# Reshaping a minibinder for a DUF1877 protein

The starting design is a 65-residue minibinder modelled against a DUF1877 family protein from Bacillales.

Target sequence: MGMCGNYMIANDEMIDSWIAGTIDLYEVELKEEDMLDIDKTWQAIPYTLCGELMDGEPPFCYVVPLLTDQAVEFGEFGAFYLHSEQVKAAYEAIANMSESALKEKYHFPTLVENDVYPLHEGDEAEGFFAYMFHHFQSIQAFFKRAAEKEKGLIFYIS

Starting binder: SYGPRPDDAELDAQAKRGLVQSQVKRAAERLDDEAVKERFRRIADEGDWAELMEAYRELRRLFAA

Modelled complex:
């Protein structure tokens, strides 16, 4: 399991406790339905949506929330959080985003030029888009569930 | 249908470094002392993994309080 992006649904109170250091995220038990693994798409998706690998513009930057001012020490390079209002804003932005709408933002040569993980020689524009879009659809469904529960998210790479 | 992408140790190491490097650079800009900022920028750009991780952990501790 190399470098995969992971979300977990968490209410705002739990997130605030985690930020304050009063709970240990490794000790929290979660339902599988409250977790999502987006494989290795965690750079390609924010780059396609925002033009940035980290710290893009709201609300699209919340979709894969690599946000340096919303990070907490966890594992080798941290974890990132969203409060429920940010989750809702992100869901509202992506809820009706079609395959063609995402495709219009997608520019494979630019992803290659910027060494977007996990691209390497042999990847082709159509296949990589399909891979990215598959996980984007999973994100749309996951953010819908989190927004409907009025909850936040924690995102980490493992 | 898309199964998991295979791991690649070299790409994975580059991605880990990039994430930490970006966070060190961003956090360093919040410091007041320009000489200290330049040291962290240099570590982010040129340091080995151990130096980069030490810088990352120090900056996180400074801004966690």
């Amino acid at each position: 399991m190399g470098m995969c992006g992971n979300y977990m649904i968490a209410n705002d109170e739990m997130i605030d406790s985690w930020i304050a250091g009063t709970i240990d995220l490794y000790e929290v038990e979660l339902k599988e339905e409250d977790m999502l693994d987006i494989d290795k798409t965690w750079q390609a998706i924010p780059y396609t949506l925002c033009g940035e690998l980290m710290d893009g513009e709201p609300p699209f930057c919340y979709v894969v929330p690599l946000l340096t001012d919303q990070a907490v020490e966890f594992g080798e390079f941290g974890a990132f959080y969203l409060h429920s209002e940010q989750v809702k804003a992100a869901y509202e932005a992506i809820a009706n985003m079609s395959e063609s709408a995402l495709k219009e933002k997608y520019h494979f040569p630019t992803l290659v030029e910027n060494d977007v993980y996990p691209l390497h020689e042999g990847d082709e524009a159509e296949g990589f888009f399909a891979y990215m879009f598959h996980h984007f659809q999973s994100i749309q469904a996951f953010f819908k569930r989190a927004a409907e529960k009025e909850k936040g998210l924690i995102f980490y790479i493992s | 249908s898309y199964g998991p992408r295979p791991d690649d140790a070299e790409l994975d190491a580059q991605a880990k470094r990039g994430l930490v490097q970006s966070q060190v650079k961003r956090a360093a800009e919040r410091l007041d002392d320009e000489a200290v900022k330049e040291r962290f920028r240099r570590i982010a750009d040129e340091g080995d993994w151990a130096e980069l991780m030490e810088a990352y952990r120090e900056l996180r501790r400074l801004f966690a309080a």

The binder's first helix supplies much of the interface, lying across the target's Met3, Trp42, Met54, Phe77 and Tyr117. In the preceding loop, binder residues Arg5 and Asp7 form salt bridges with the target's Asp123 and Lys40, respectively. The third helix adds hydrogen bonds to the target's backbone. Every structure and effect described here is computed, not measured.

## 1. Leucine in place of Ala15

Q: Is the binder improved by leucine in place of Ala15?

A: It appears not; predicted binding worsens sharply. Alanine, on the first helix, sits against the target's Trp42 and Tyr117. With leucine, no reliable binding arrangement emerges, suggesting there is little spare room.

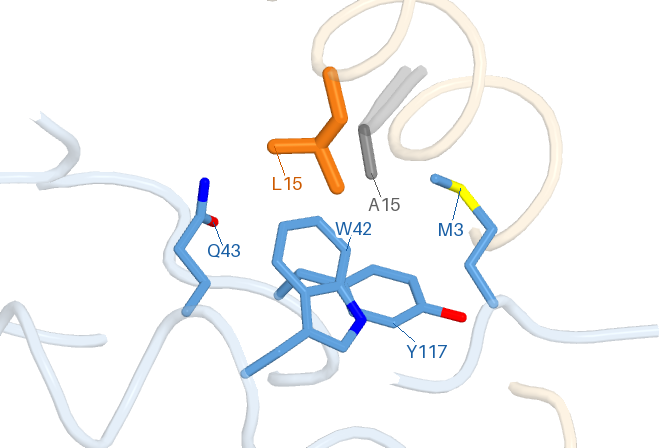
Binder Ala15 (gray) and its leucine replacement (orange), with target residues including Trp42 and Tyr117 (blue). The close-ups each come from a single predicted structure, whose polar contacts are dashed; the text follows the consensus of the predictions, so the two can differ.

## 2. Leucine in place of Arg26

Q: Does leucine in place of Arg26 strengthen binding?

A: No, predicted binding stays about the same. This first-helix position gives up a salt bridge to the target's Asp55, keeps touching Thr68 and picks up Met54. Nonpolar contact may offset the lost charge pair. The starting design remains the current lead.

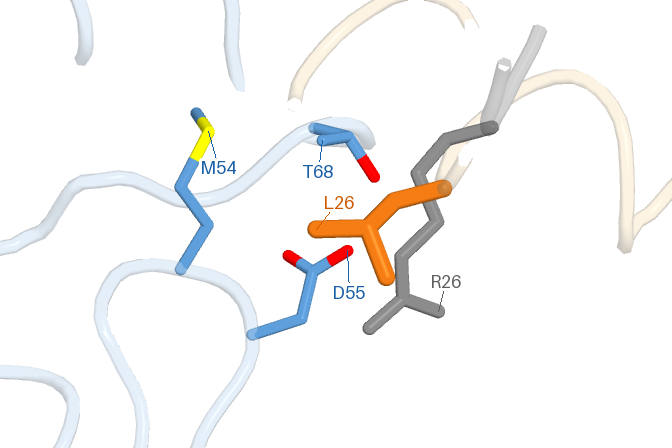
Leucine replacing Arg26, beside target Met54, Asp55 and Thr68.

## 3. Methionine in place of Ala15

Q: Which way does affinity move with methionine in place of Ala15?

A: Steeply downward, in the prediction, and the binder finds no convincing placement. Even a flexible side chain seems too large for the space by the target's Trp42 and Tyr117.

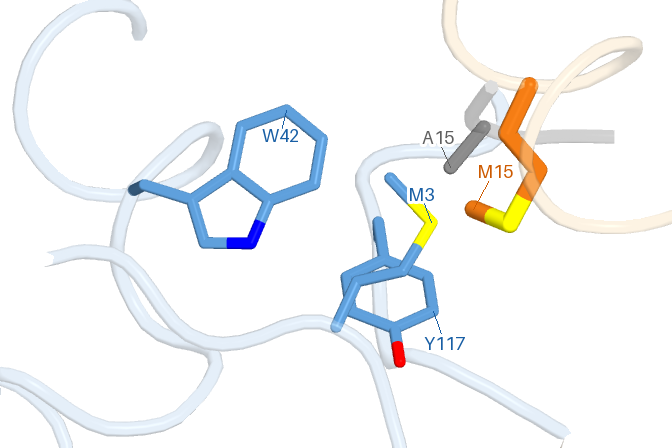
Methionine replacing Ala15, beside target Met3, Trp42 and Tyr117.

## 4. Methionine in place of Tyr56

Q: How does predicted affinity change with methionine in place of Tyr56?

A: It rises, and this variant becomes the current lead. On the third helix, methionine still touches the target's Phe77 but loses tyrosine's hydrogen bonds to the backbone of Phe77 and Gly78. Meanwhile, binder Arg30 gains hydrogen bonds to target Thr68, and binder Arg57 meets target Glu73. The benefit may come from letting the surrounding interface resettle.

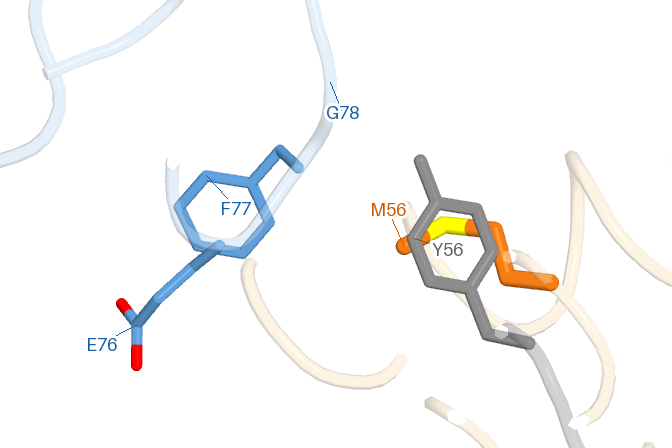
Methionine replacing Tyr56, beside target Glu76, Phe77 and Gly78.

## 5. Phenylalanine in place of Leu19

Q: Does phenylalanine in place of Leu19 help or hurt?

A: It helps predicted binding. In the current lead, this first-helix leucine touches the target's Phe77 and Ile157. Phenylalanine also reaches Met3, Trp42, Met54, Leu66 and Phe80, so its broad ring probably fills this hydrophobic pocket better. The swap is carried forward alongside Met56.

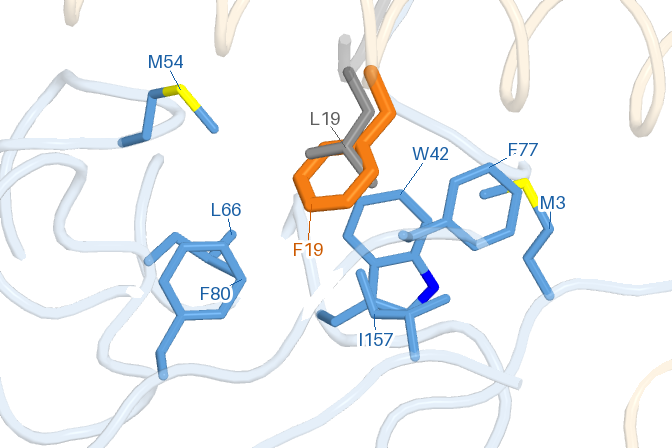
Phenylalanine replacing Leu19, among target Met3, Trp42, Met54, Leu66, Phe77, Phe80 and Ile157.

## 6. Tyrosine in place of Phe19

Q: Is the binder improved by tyrosine in place of Phe19?

A: Apparently not; modelled binding weakens. The ring keeps most pocket contacts but loses the target's Leu66, and binder Gln23 loses its hydrogen bond to the backbone of target Phe77. The added hydroxyl probably sits poorly among oily neighbors.

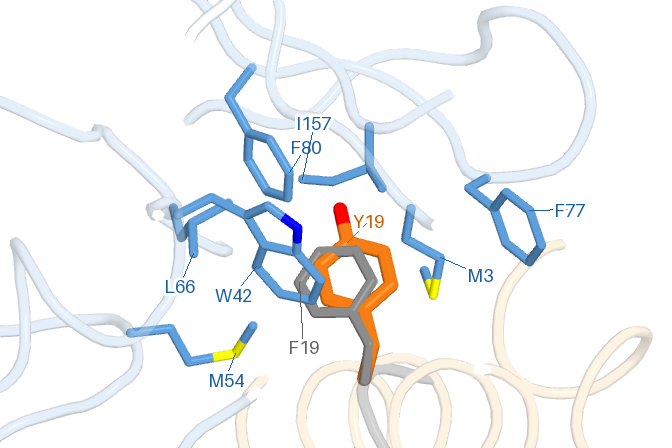
Tyrosine replacing Phe19, with target residues including Trp42, Leu66 and Phe77.

## 7. Serine in place of Leu11

Q: Does serine in place of Leu11 strengthen binding?

A: No, predicted binding gets weaker. Early in the first helix, leucine rests against the target's Tyr117 and Pro118, whereas serine only grazes Tyr117. A small polar group likely covers those rings too poorly.

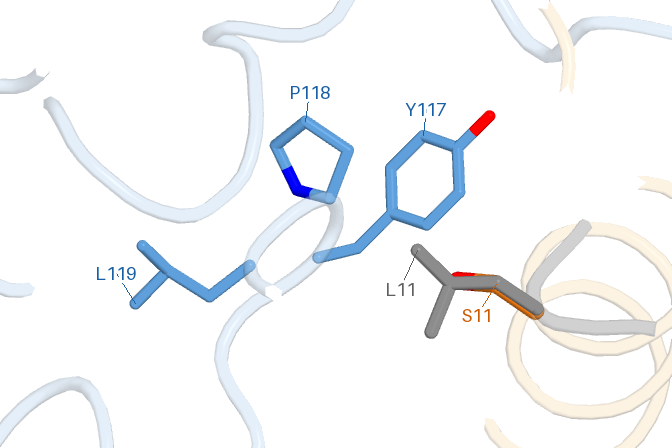
Serine replacing Leu11, beside target Tyr117, Pro118 and Leu119.

## 8. Lysine in place of Phe19

Q: Where does affinity go with lysine in place of Phe19?

A: Far downward, as computed, with no dependable model of the complex. The likely cost is burying a positive charge in the nonpolar pocket that the ring fills.

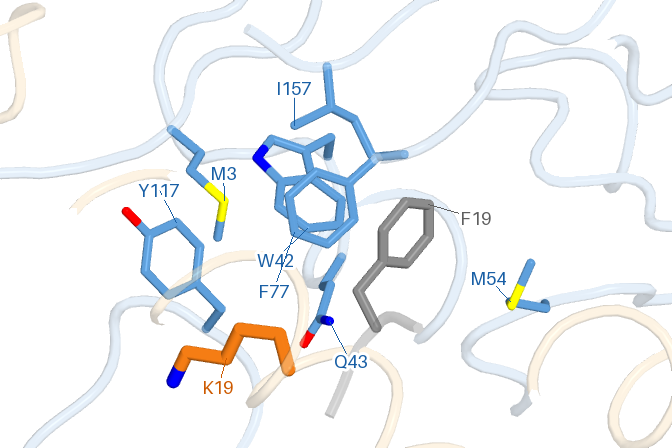
Lysine replacing Phe19, with target residues including Trp42, Met54 and Phe77.

## 9. Glutamate in place of Phe19

Q: What happens to predicted affinity with glutamate in place of Phe19?

A: It falls steeply, and the binder's placement becomes uncertain. A negative charge seems no more welcome in the pocket, which offers little to replace the water a carboxylate must shed.

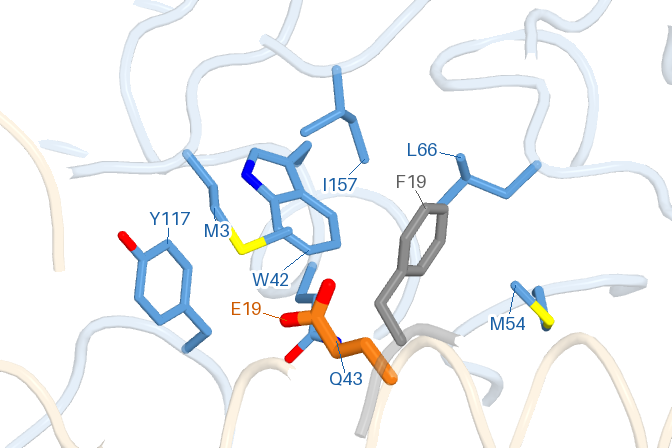
Glutamate replacing Phe19, overlaid on the earlier design's pose near target Trp42, Met54 and Leu66.

## 10. Glutamine in place of Phe19

Q: Does glutamine in place of Phe19 help or hurt?

A: It hurts predicted binding badly, again leaving no trustworthy arrangement. Glutamine is neutral, so charge alone cannot explain the pattern. The pocket appears to need nonpolar bulk.

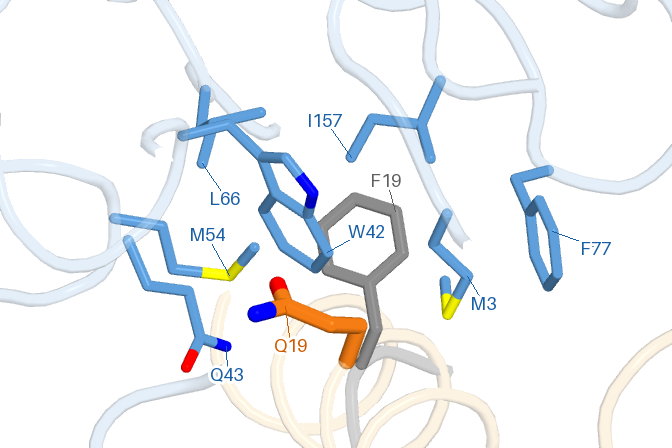
Glutamine replacing Phe19, overlaid on the earlier design's pose near target Trp42, Leu66 and Phe77.

## 11. Valine in place of Leu11

Q: Is the binder improved by valine in place of Leu11?

A: It appears not; predicted binding hardly changes, and leucine stays. Valine preserves the contacts with the target's Tyr117 and Pro118. Set beside the serine result, this suggests that nonpolar character matters more here than exact shape.

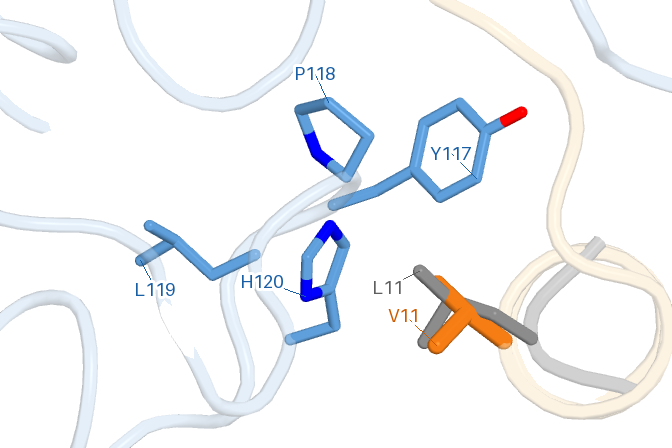
Valine replacing Leu11, beside target Tyr117, Pro118, Leu119 and His120.

## 12. Leucine in place of Lys16

Q: Does leucine in place of Lys16 strengthen binding?

A: No, binding is predicted to be much weaker, and the complex cannot be modelled with confidence. This first-helix lysine lies against the target's Met3 and Phe77 while pairing with Glu76. Leucine lacks both the charge and the long, unbranched reach, and either loss could matter.

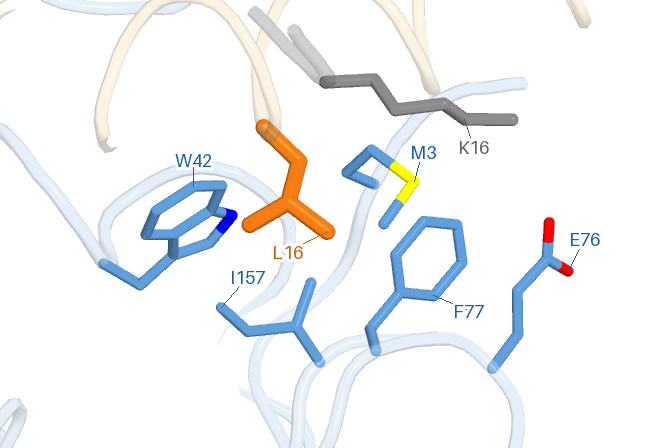
Leucine replacing Lys16, with target residues including Met3, Glu76 and Phe77.

## 13. Tryptophan in place of Tyr2

Q: Which way does affinity move with tryptophan in place of Tyr2?

A: Predicted affinity stays put, so the swap is dropped. In the binder's opening loop, either ring touches the target's Ala130 and Tyr131. Tryptophan adds His134, while binder Met56 loses touch with target Phe77. The larger ring seems to bring no net benefit.

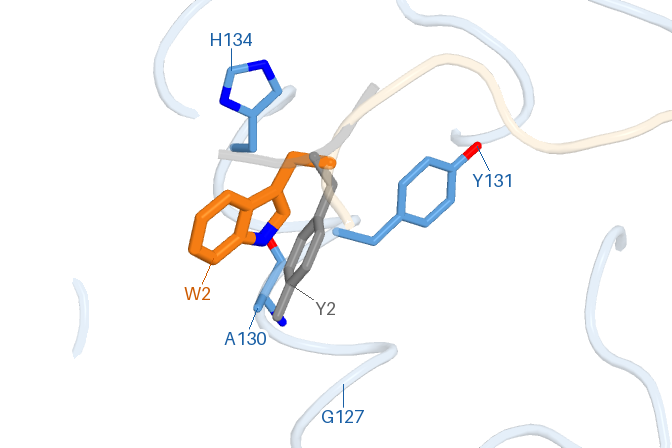
Tryptophan replacing Tyr2, beside target Ala130, Tyr131 and His134.

## 14. Lysine in place of Arg26

Q: How does predicted affinity respond to lysine in place of Arg26?

A: It rises, making this variant the current lead. By now, arginine pairs with the target's Glu52 and touches Met54. Lysine keeps both interactions and adds contact with Asp55. Its slimmer tip may fit this acidic patch better, though such similar contacts leave the reason uncertain.

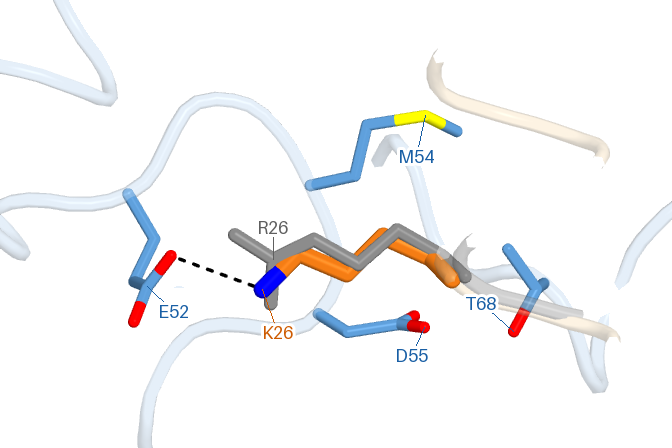
Lysine replacing Arg26, beside target Glu52, Met54, Asp55 and Thr68.

## 15. Glutamine in place of Asp12

Q: Does glutamine in place of Asp12 help or hurt?

A: It hurts modelled binding. This first-helix aspartate forms hydrogen bonds with the target's Tyr117 and the backbone of Gly2; glutamine merely touches Gly2. Binder Asp7 also loses its salt bridge to target Lys40. Despite some new contacts nearby, the longer, neutral side chain seems to unsettle a polar network.

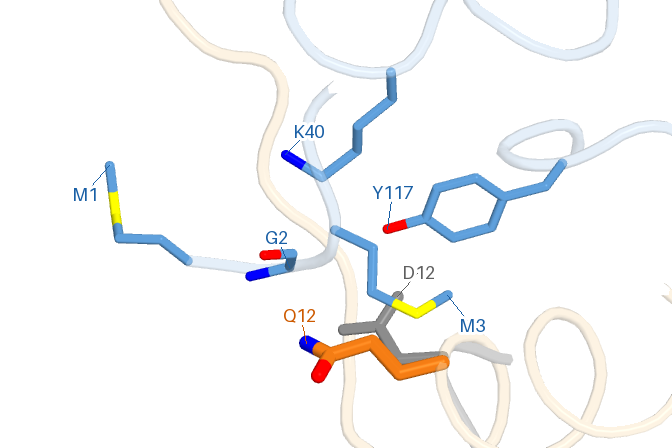
Glutamine replacing Asp12, with target residues including Gly2, Lys40 and Tyr117.

## 16. Threonine in place of Ser22

Q: Is the binder improved by threonine in place of Ser22?

A: It appears not; predicted binding is essentially unchanged. Either side chain meets the target's Met54 from the first helix, and the extra methyl group finds no new partner. Serine stays.

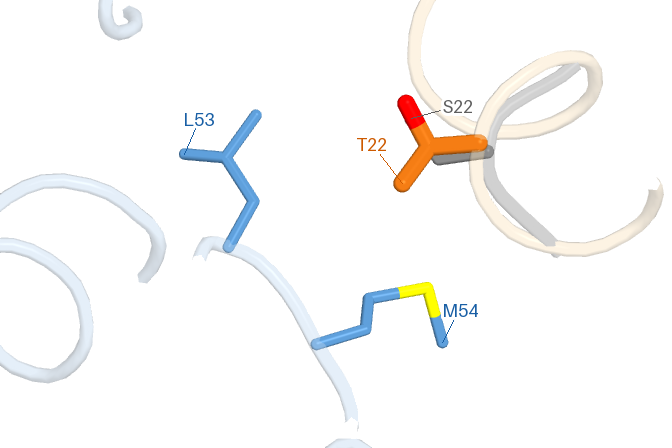
Threonine replacing Ser22, beside target Leu53 and Met54.

## 17. Methionine in place of Ala64

Q: Does methionine in place of Ala64 strengthen binding?

A: No, computed binding holds steady, and alanine is retained. In the binder's tail, alanine just brushes the target's Ala71, while methionine reaches Val72. A contact this peripheral probably contributes little.

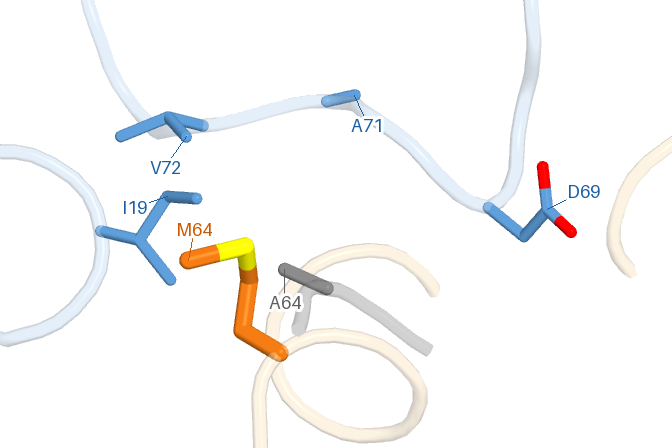
Methionine replacing Ala64, with target residues including Ala71 and Val72.

## The resulting design

The best design carries methionine in place of Tyr56, phenylalanine in place of Leu19 and lysine in place of Arg26. It is predicted to bind far better than the starting design, with a confidently modelled interface.

Final binder: SYGPRPDDAELDAQAKRGFVQSQVKKAAERLDDEAVKERFRRIADEGDWAELMEAMRELRRLFAA

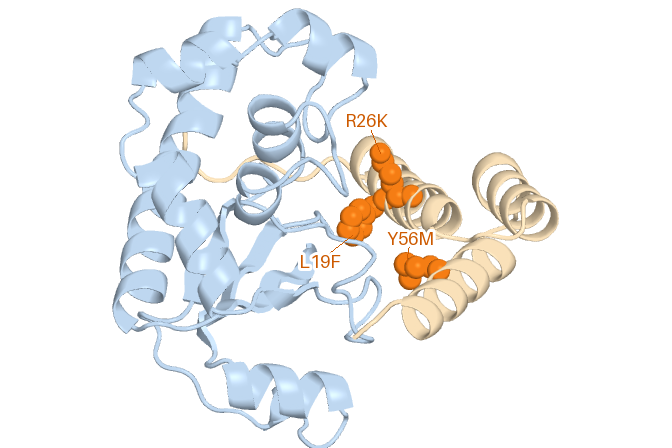
The final complex, with the target pale blue, the binder pale orange and the changed side chains as orange spheres.

## What this target wants

The predictions favor a helix anchored by phenylalanine at binder position 19, in the pocket around the target's Trp42, Met54 and Phe77. Leucine and tyrosine do less well there, and lysine, glutamate and glutamine do far worse.

Along the same helix, they favor a nonpolar leucine or valine at 11, a hydrogen-bonding aspartate at 12, a small alanine at 15, and lysines at 16 and 26. On the third helix, methionine is preferred to tyrosine at 56, perhaps indirectly. The larger side chains tried at 2, 22 and 64 bring no predicted gain.

The changes to avoid, by these predictions, are adding bulk at 15, putting polar groups at 11 or 19, and trading away the charged side chains at 12 and 16.